Researcher: The target is the putative response regulator receiver domain protein from Actinoplanes missouriensis: MLVVEDDVTMAETIRDGLALQCFTVDLRHDGAAGLSAASGDAYDVIVLDIMLPRIDGREVCRQLRERNVRTPILMLSATSPEDVTGDVLALGADDFLGKPFSFPVLVARLRALSQE

The starting binder is: PSLFDKIENYMQKLYKIVKKRESKEKLEKMAEKMKKDLKDKLKDRLIERLIDFARKYYKKVQGADEEEHKYILRKMKANPVSLINIILYKNEN

The predicted pose of the binder on its target:
Amino acid sequence: MLVVEDDVTMAETIRDGLALQCFTVDLRHDGAAGLSAASGDAYDVIVLDIMLPRIDGREVCRQLRERNVRTPILMLSATSPEDVTGDVLALGADDFLGKPFSFPVLVARLRALSQE
Amino acid sequence: PSLFDKIENYMQKLYKIVKKRESKEKLEKMAEKMKKDLKDKLKDRLIERLIDFARKYYKKVQGADEEEHKYILRKMKANPVSLINIILYKNEN
Repeated sequence: MLVVEDDVTMAETIRDGLALQCFTVDLRHDGAAGLSAASGDAYDVIVLDIMLPRIDGREVCRQLRERNVRTPILMLSATSPEDVTGDVLALGADDFLGKPFSFPVLVARLRALSQE
Repeated sequence: PSLFDKIENYMQKLYKIVKKRESKEKLEKMAEKMKKDLKDKLKDRLIERLIDFARKYYKKVQGADEEEHKYILRKMKANPVSLINIILYKNEN
């Protein structure tokens, strides 16, 4: 699993929590690094924060799909789910989860996506 | 108030210190109050992770121009509740 989140404390906390759920998690802290890592087809699921410096998560998602990377993508969003759901799914994301989120919901969404 | 509410209240206080670019001494005094109040309710390493979250943002705003300051604050404000939720999950497991 790849997690792309520029808030290092948030990223490490997500990783440590997911490790308790038996996920192996790689971290990247900006959109360019996330795009590069995700393009290698090495992951079964990607967690992608929308708020990233320089290249935001929507642009990362768009470029991955443009490159025909089919890895499932869960977008993390700080905006209203109603405002974002259509936009991110149109870009080719497979699911989204608004902040704030509960950790059990995050785990359930990631398990569903990674089983494909 | 719940443990979640106590933690969220401290994170809001730390956010205000970061937003106003108050002194580092004021940040660390609030952090010490937080440690004392949450002692025996939350594992020490989890308390320190929450404080470190605020310290990292405090450092980021010190050199930030007006536009960077706004972006940094939006990012900081987006994460506290989700962070608390994961911290509480880890504290129980």

Modeller: All structures and changes in binding discussed here are predictions, not measurements.

Researcher: Binder R49, in helix 3, packs against target T13 and forms a salt bridge with D16, while R74, in helix 4, rests on target M51. Is predicted binding stronger or weaker with R49K/R74K?

Modeller: Weaker, so the starting design remains the baseline. K74 still meets target M51, but K49 only grazes the target, and binder I87 and K90 lose packing. Either substitution could be responsible.

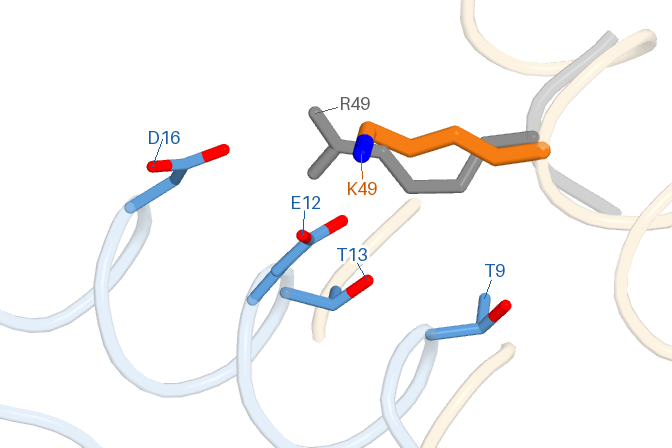
R49K near target T9, E12, T13 and D16, with the old side chain gray, the new one orange and target residues blue. Here and below, any dashes link polar atoms that lie close in one sampled model; some don't hold up in repeat predictions, and the text doesn't count them.

Researcher: Binder I51, in helix 3, has no lasting target contact. Is I51V likely to make the binder stickier?

Modeller: Yes, likely stickier, and it becomes the baseline. Valine makes no lasting contact either, though binder Y71 gains a hydrogen bond to the target's L52 backbone. Any effect is presumably indirect.

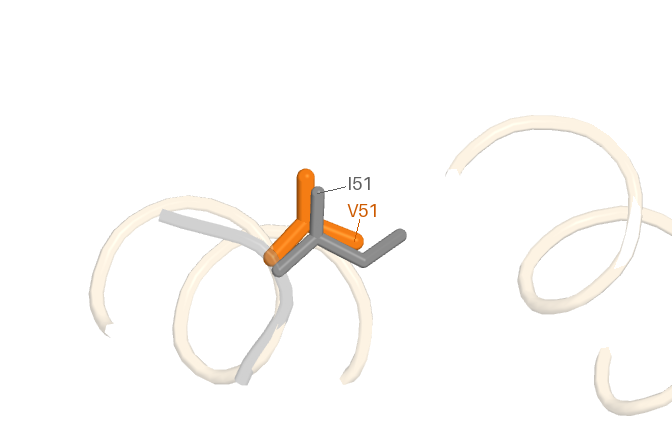
I51V, with no target residue close enough to draw.

Researcher: Binder Y57, in helix 3, packs against target D7 and hydrogen-bonds to it. What happens with Y57N?

Modeller: Predicted binding improves, so Y57N joins the baseline. Asparagine keeps the D7 bond, and hydrogen bonds shift elsewhere: binder K56 and N79 each lose one, while R49 and Y71 gain some. A compact, neutral donor may suit this acidic loop better than a ring.

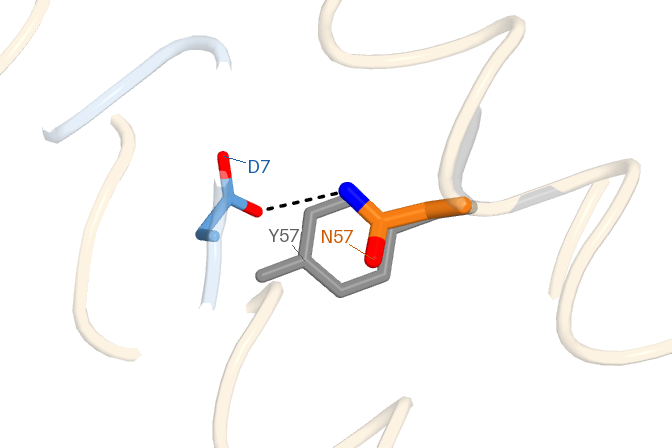
Y57N beside target D7.

Researcher: In helix 4, binder Y71 hydrogen-bonds to target D6 and the M51 backbone, and S82 to the F101 backbone. Both also make packing contacts. Is Y71F/S82M a help, a hindrance or neither?

Modeller: A large hindrance to predicted binding. F71 packs against target M51, L52 and P53, and M82 against M10, L76 and F101. Both hydroxyls are gone, and the added packing apparently cannot replace their bonds, though their separate costs are unknown.

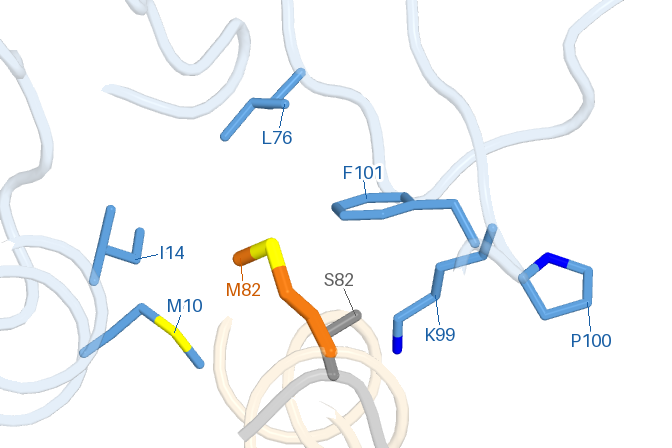
S82M among target M10, L76 and F101.

Researcher: Binder F53, in helix 3, lies against target D7 and T9, and binder A78, in helix 4, just brushes the target's A78 and K99. How does F53W/A78P look?

Modeller: Poor: computed binding falls sharply. W53 hydrogen-bonds to target D7 and P78 packs more closely, but binder R49, N57 and Y71 each lose a hydrogen bond. The larger ring may crowd its neighbours, or proline may distort the helix.

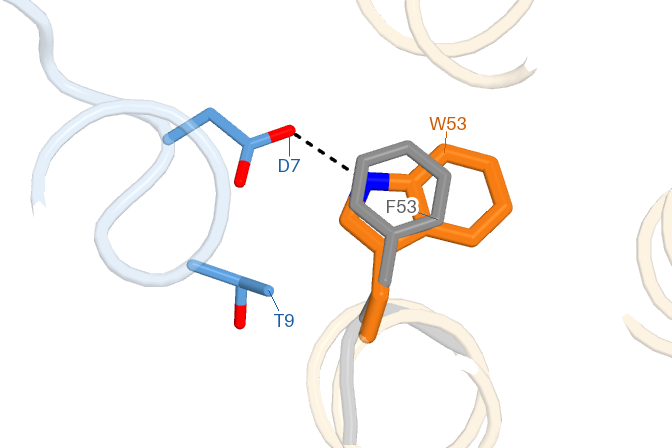
F53W beside target D7 and T9.

Researcher: Binder R49 now contacts target T9, T13 and D16. N79, in helix 4, packs against target M10 and hydrogen-bonds to K99. Stronger or weaker with R49Y/N79H?

Modeller: Much weaker in the prediction, which finds no reliable placement for the binder. Either ring might fit badly, but there are no dependable contacts to judge from.

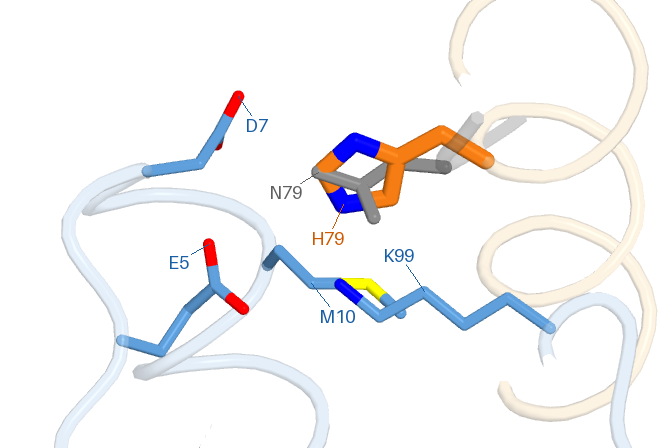
N79H near target E5, D7, M10 and K99.

Researcher: In helix 4, binder K75 forms salt bridges with target E5, D6 and D49 and contacts M51, despite lying near the positive K99. Binder K90 pairs with target D16 and touches L20. Would K75Y/K90R be stickier?

Modeller: No, likely far less sticky. R90 keeps the D16 bridge. Y75 hydrogen-bonds to target E5 and packs nearby, but has no charge to offer the acidic cluster, which plausibly explains part of the loss.

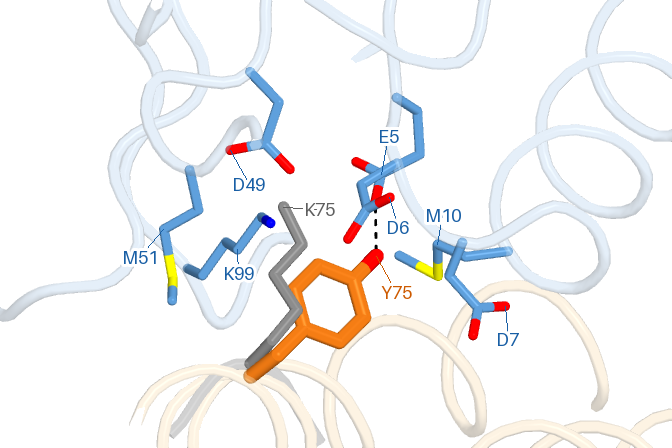
K75Y among target E5, D6, D7, D49 and M51.

Researcher: What happens with N79Y alone, replacing the asparagine that meets target M10 and K99?

Modeller: Predicted binding deteriorates severely, again without a trustworthy arrangement of the complex. Both designs with a ring here behave this way, suggesting that space is tight.

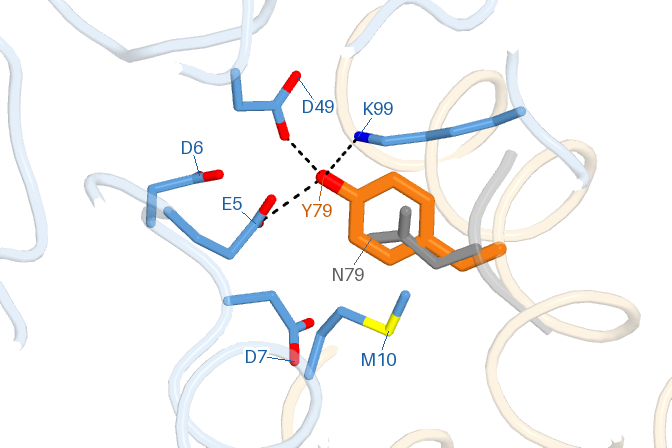
N79Y near target D7, M10 and K99.

Researcher: Binder N57 hydrogen-bonds to target D7. What is your verdict on N57D?

Modeller: A major hindrance, as modelled. The bond disappears, and a negative charge now sits beside D7. Since the two side chains are nearly the same shape, repulsion and the lost donor are the likely causes.

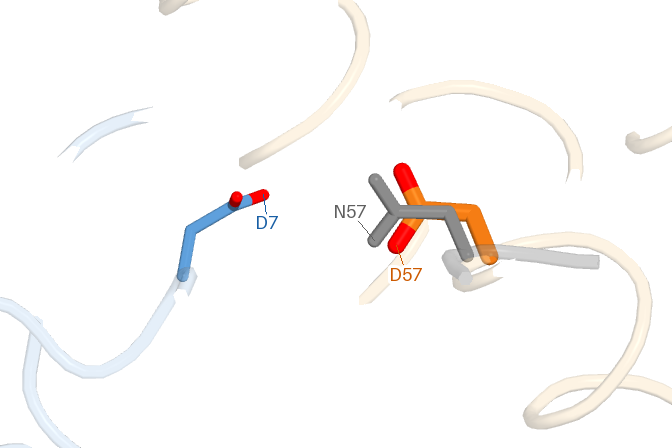
N57D beside target D7.

Researcher: How does K75L look, at the lysine bridging target E5, D6 and D49?

Modeller: Poor; predicted binding declines. Leucine keeps only the packing against target M51. Removing the like charge near target K99 apparently does not repay the lost salt bridges.

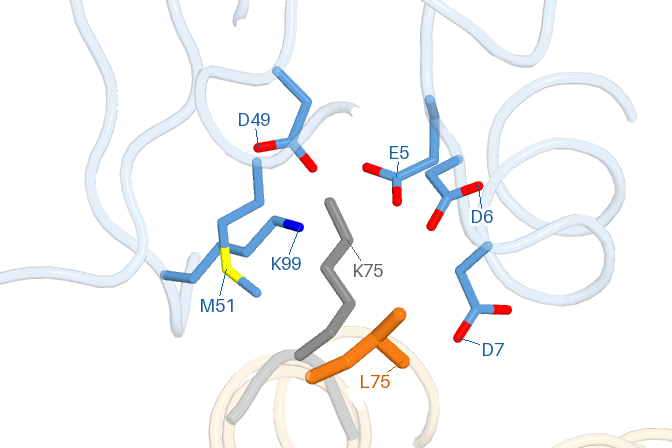
K75L near target E5, D6, D49 and M51.

Researcher: Binder F53 covers target D7 and T9, and V81, in helix 4, touches target P100. Is F53L/V81A stronger or weaker?

Modeller: Weaker, by prediction. A81 still reaches P100, but L53 holds only T9, and target D7 takes a hydrogen bond from binder N79 instead of N57. Reduced coverage may matter, though neither substitution is isolated.

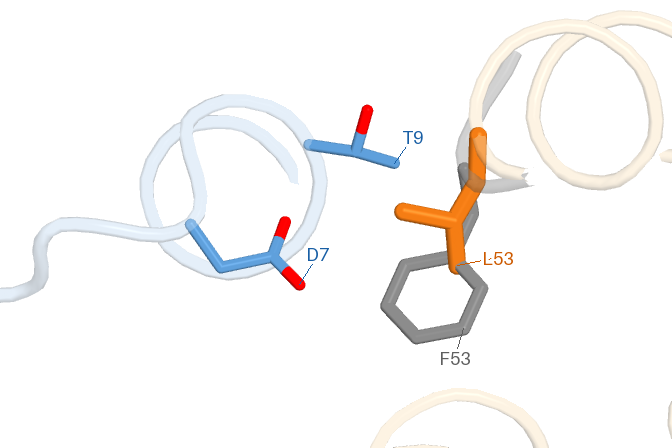
F53L beside target D7 and T9.

Researcher: Is R49K alone likely to be stickier, given the arginine's contacts with target T9, T13 and D16?

Modeller: No, likely about unchanged, so the baseline keeps arginine. Lysine gives up those contacts but forms a salt bridge with target E12, which may compensate. That hints at R74K or the combination behind the earlier R49K/R74K loss, although the baseline has since changed.

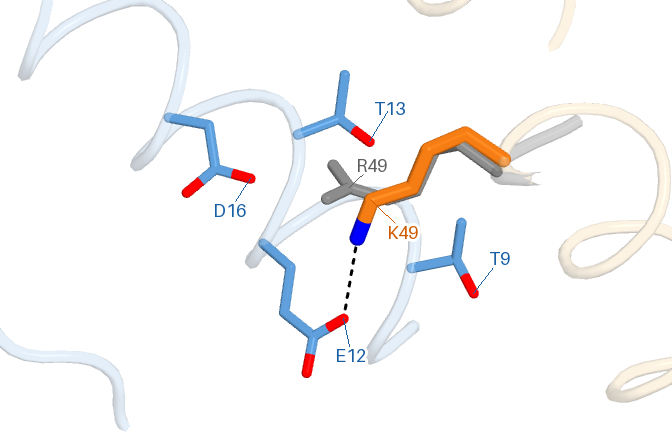
R49K near target T9, E12, T13 and D16.

Researcher: What happens when F53E replaces the ring lying on target D7 and T9?

Modeller: Binding probably deteriorates greatly, and no convincing docked position emerges. Glutamate would remove nonpolar packing and bring negative charge toward D7, a plausible double penalty.

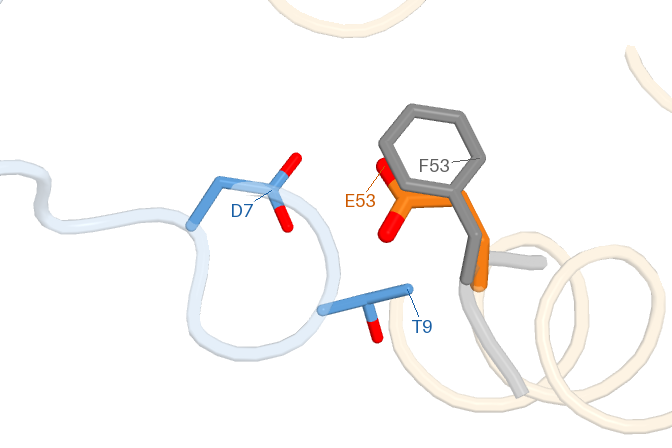
F53E beside target D7 and T9.

Researcher: Binder I86, in helix 4, nestles among target T13, I14, F101 and F103. Help or hindrance for I86V?

Modeller: A large predicted hindrance. Valine keeps T13 and F103 but no longer reaches I14 or F101. Being one carbon shorter, it probably leaves this hydrophobic pocket underfilled.

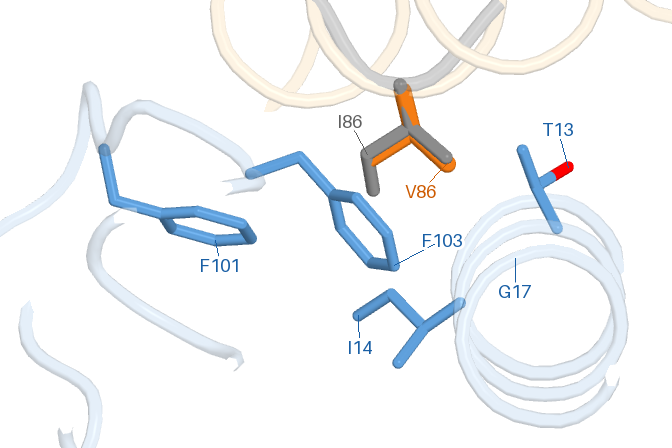
I86V among target T13, I14, F101 and F103.

Researcher: Binder L83, also in helix 4, rests on target M10 and T13. How does L83V look?

Modeller: Very poor, with computed binding far lower. Valine retains only M10, and binder R49 also loses its hold on target T9 and T13. Leucine's reach may help seat both binder helices.

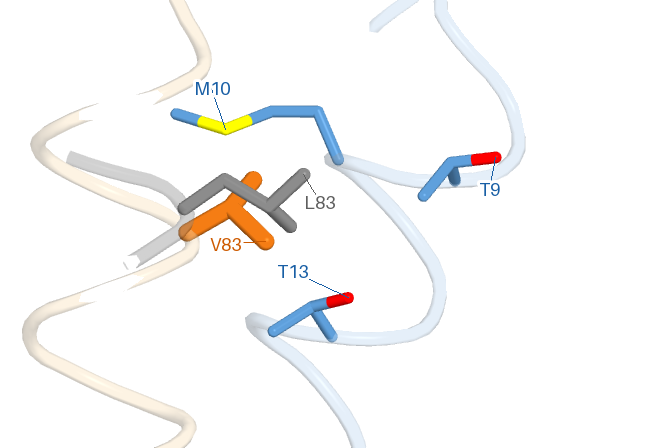
L83V near target T9, M10 and T13.

Researcher: Binder K75 pairs with the target's acidic cluster, and K90 with target D16. Stronger or weaker with K75Y/K90Y?

Modeller: Predicted to be weaker, though less drastically than K75Y/K90R. Y75 hydrogen-bonds to target E5 and the D7 backbone, and Y90 to the G17 backbone, and both add packing. These contacts seemingly fall short of the salt bridges they replace.

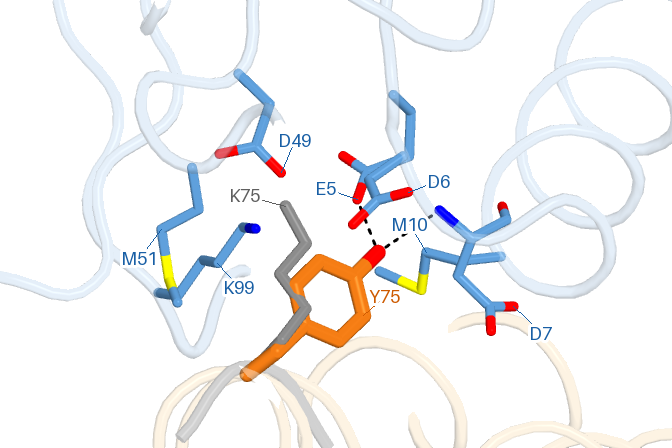
K75Y among target E5, D6, D7, D49 and M51.

Researcher: Binder K60, in helix 3, only skims target D6 and D7. Y89, in helix 4, hydrogen-bonds to target Q21 and packs against F103. Would K60R/Y89W be stickier?

Modeller: Yes, likely stickier, and both enter the baseline. R60 forms a salt bridge with target D6, while W89 trades the hydrogen bond for packing across L20, Q21, F103 and P104. Binder K56 also pairs with target E12. Arginine's reach and tryptophan's broad face could each contribute.

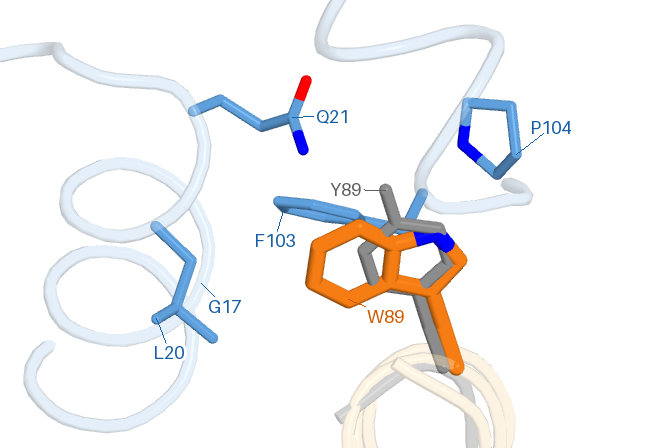
Y89W among target L20, Q21, F103 and P104.

Researcher: Which design comes out best overall?

Modeller: The one carrying I51V/Y57N/K60R/Y89W. Its predicted binding is far better than the starting design's, and its interface is modelled with confidence: PSLFDKIENYMQKLYKIVKKRESKEKLEKMAEKMKKDLKDKLKDRLIERLVDFARKNYKRVQGADEEEHKYILRKMKANPVSLINIILWKNEN

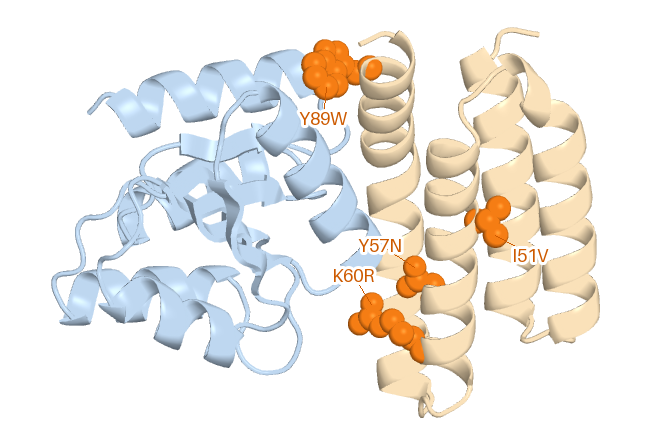
The whole final complex, with the target pale blue, the binder pale orange and side chains that differ from the start as orange spheres.

Researcher: What does this target want from a binder?

Modeller: The predictions favor well-fitted nonpolar side chains along helix 4: L83 on target M10 and T13, and I86 against I14, F101 and F103. At the target's acidic patch, they favor positive or neutral donors, especially binder K75 for E5, D6 and D49, and N57 for D7. Binder N79 appears to need its small size, and position 49 accepts arginine or lysine.

Phenylalanine is the favored choice among those tried at binder position 53. Support for R60, W89 and the hydroxyls of Y71 and S82 comes only from paired substitutions, and the benefit of V51 is unexplained.

The predictions argue against acidic side chains near target D7, rings at binder position 79, shortening 83 or 86 to valine, and giving up the charge at 75.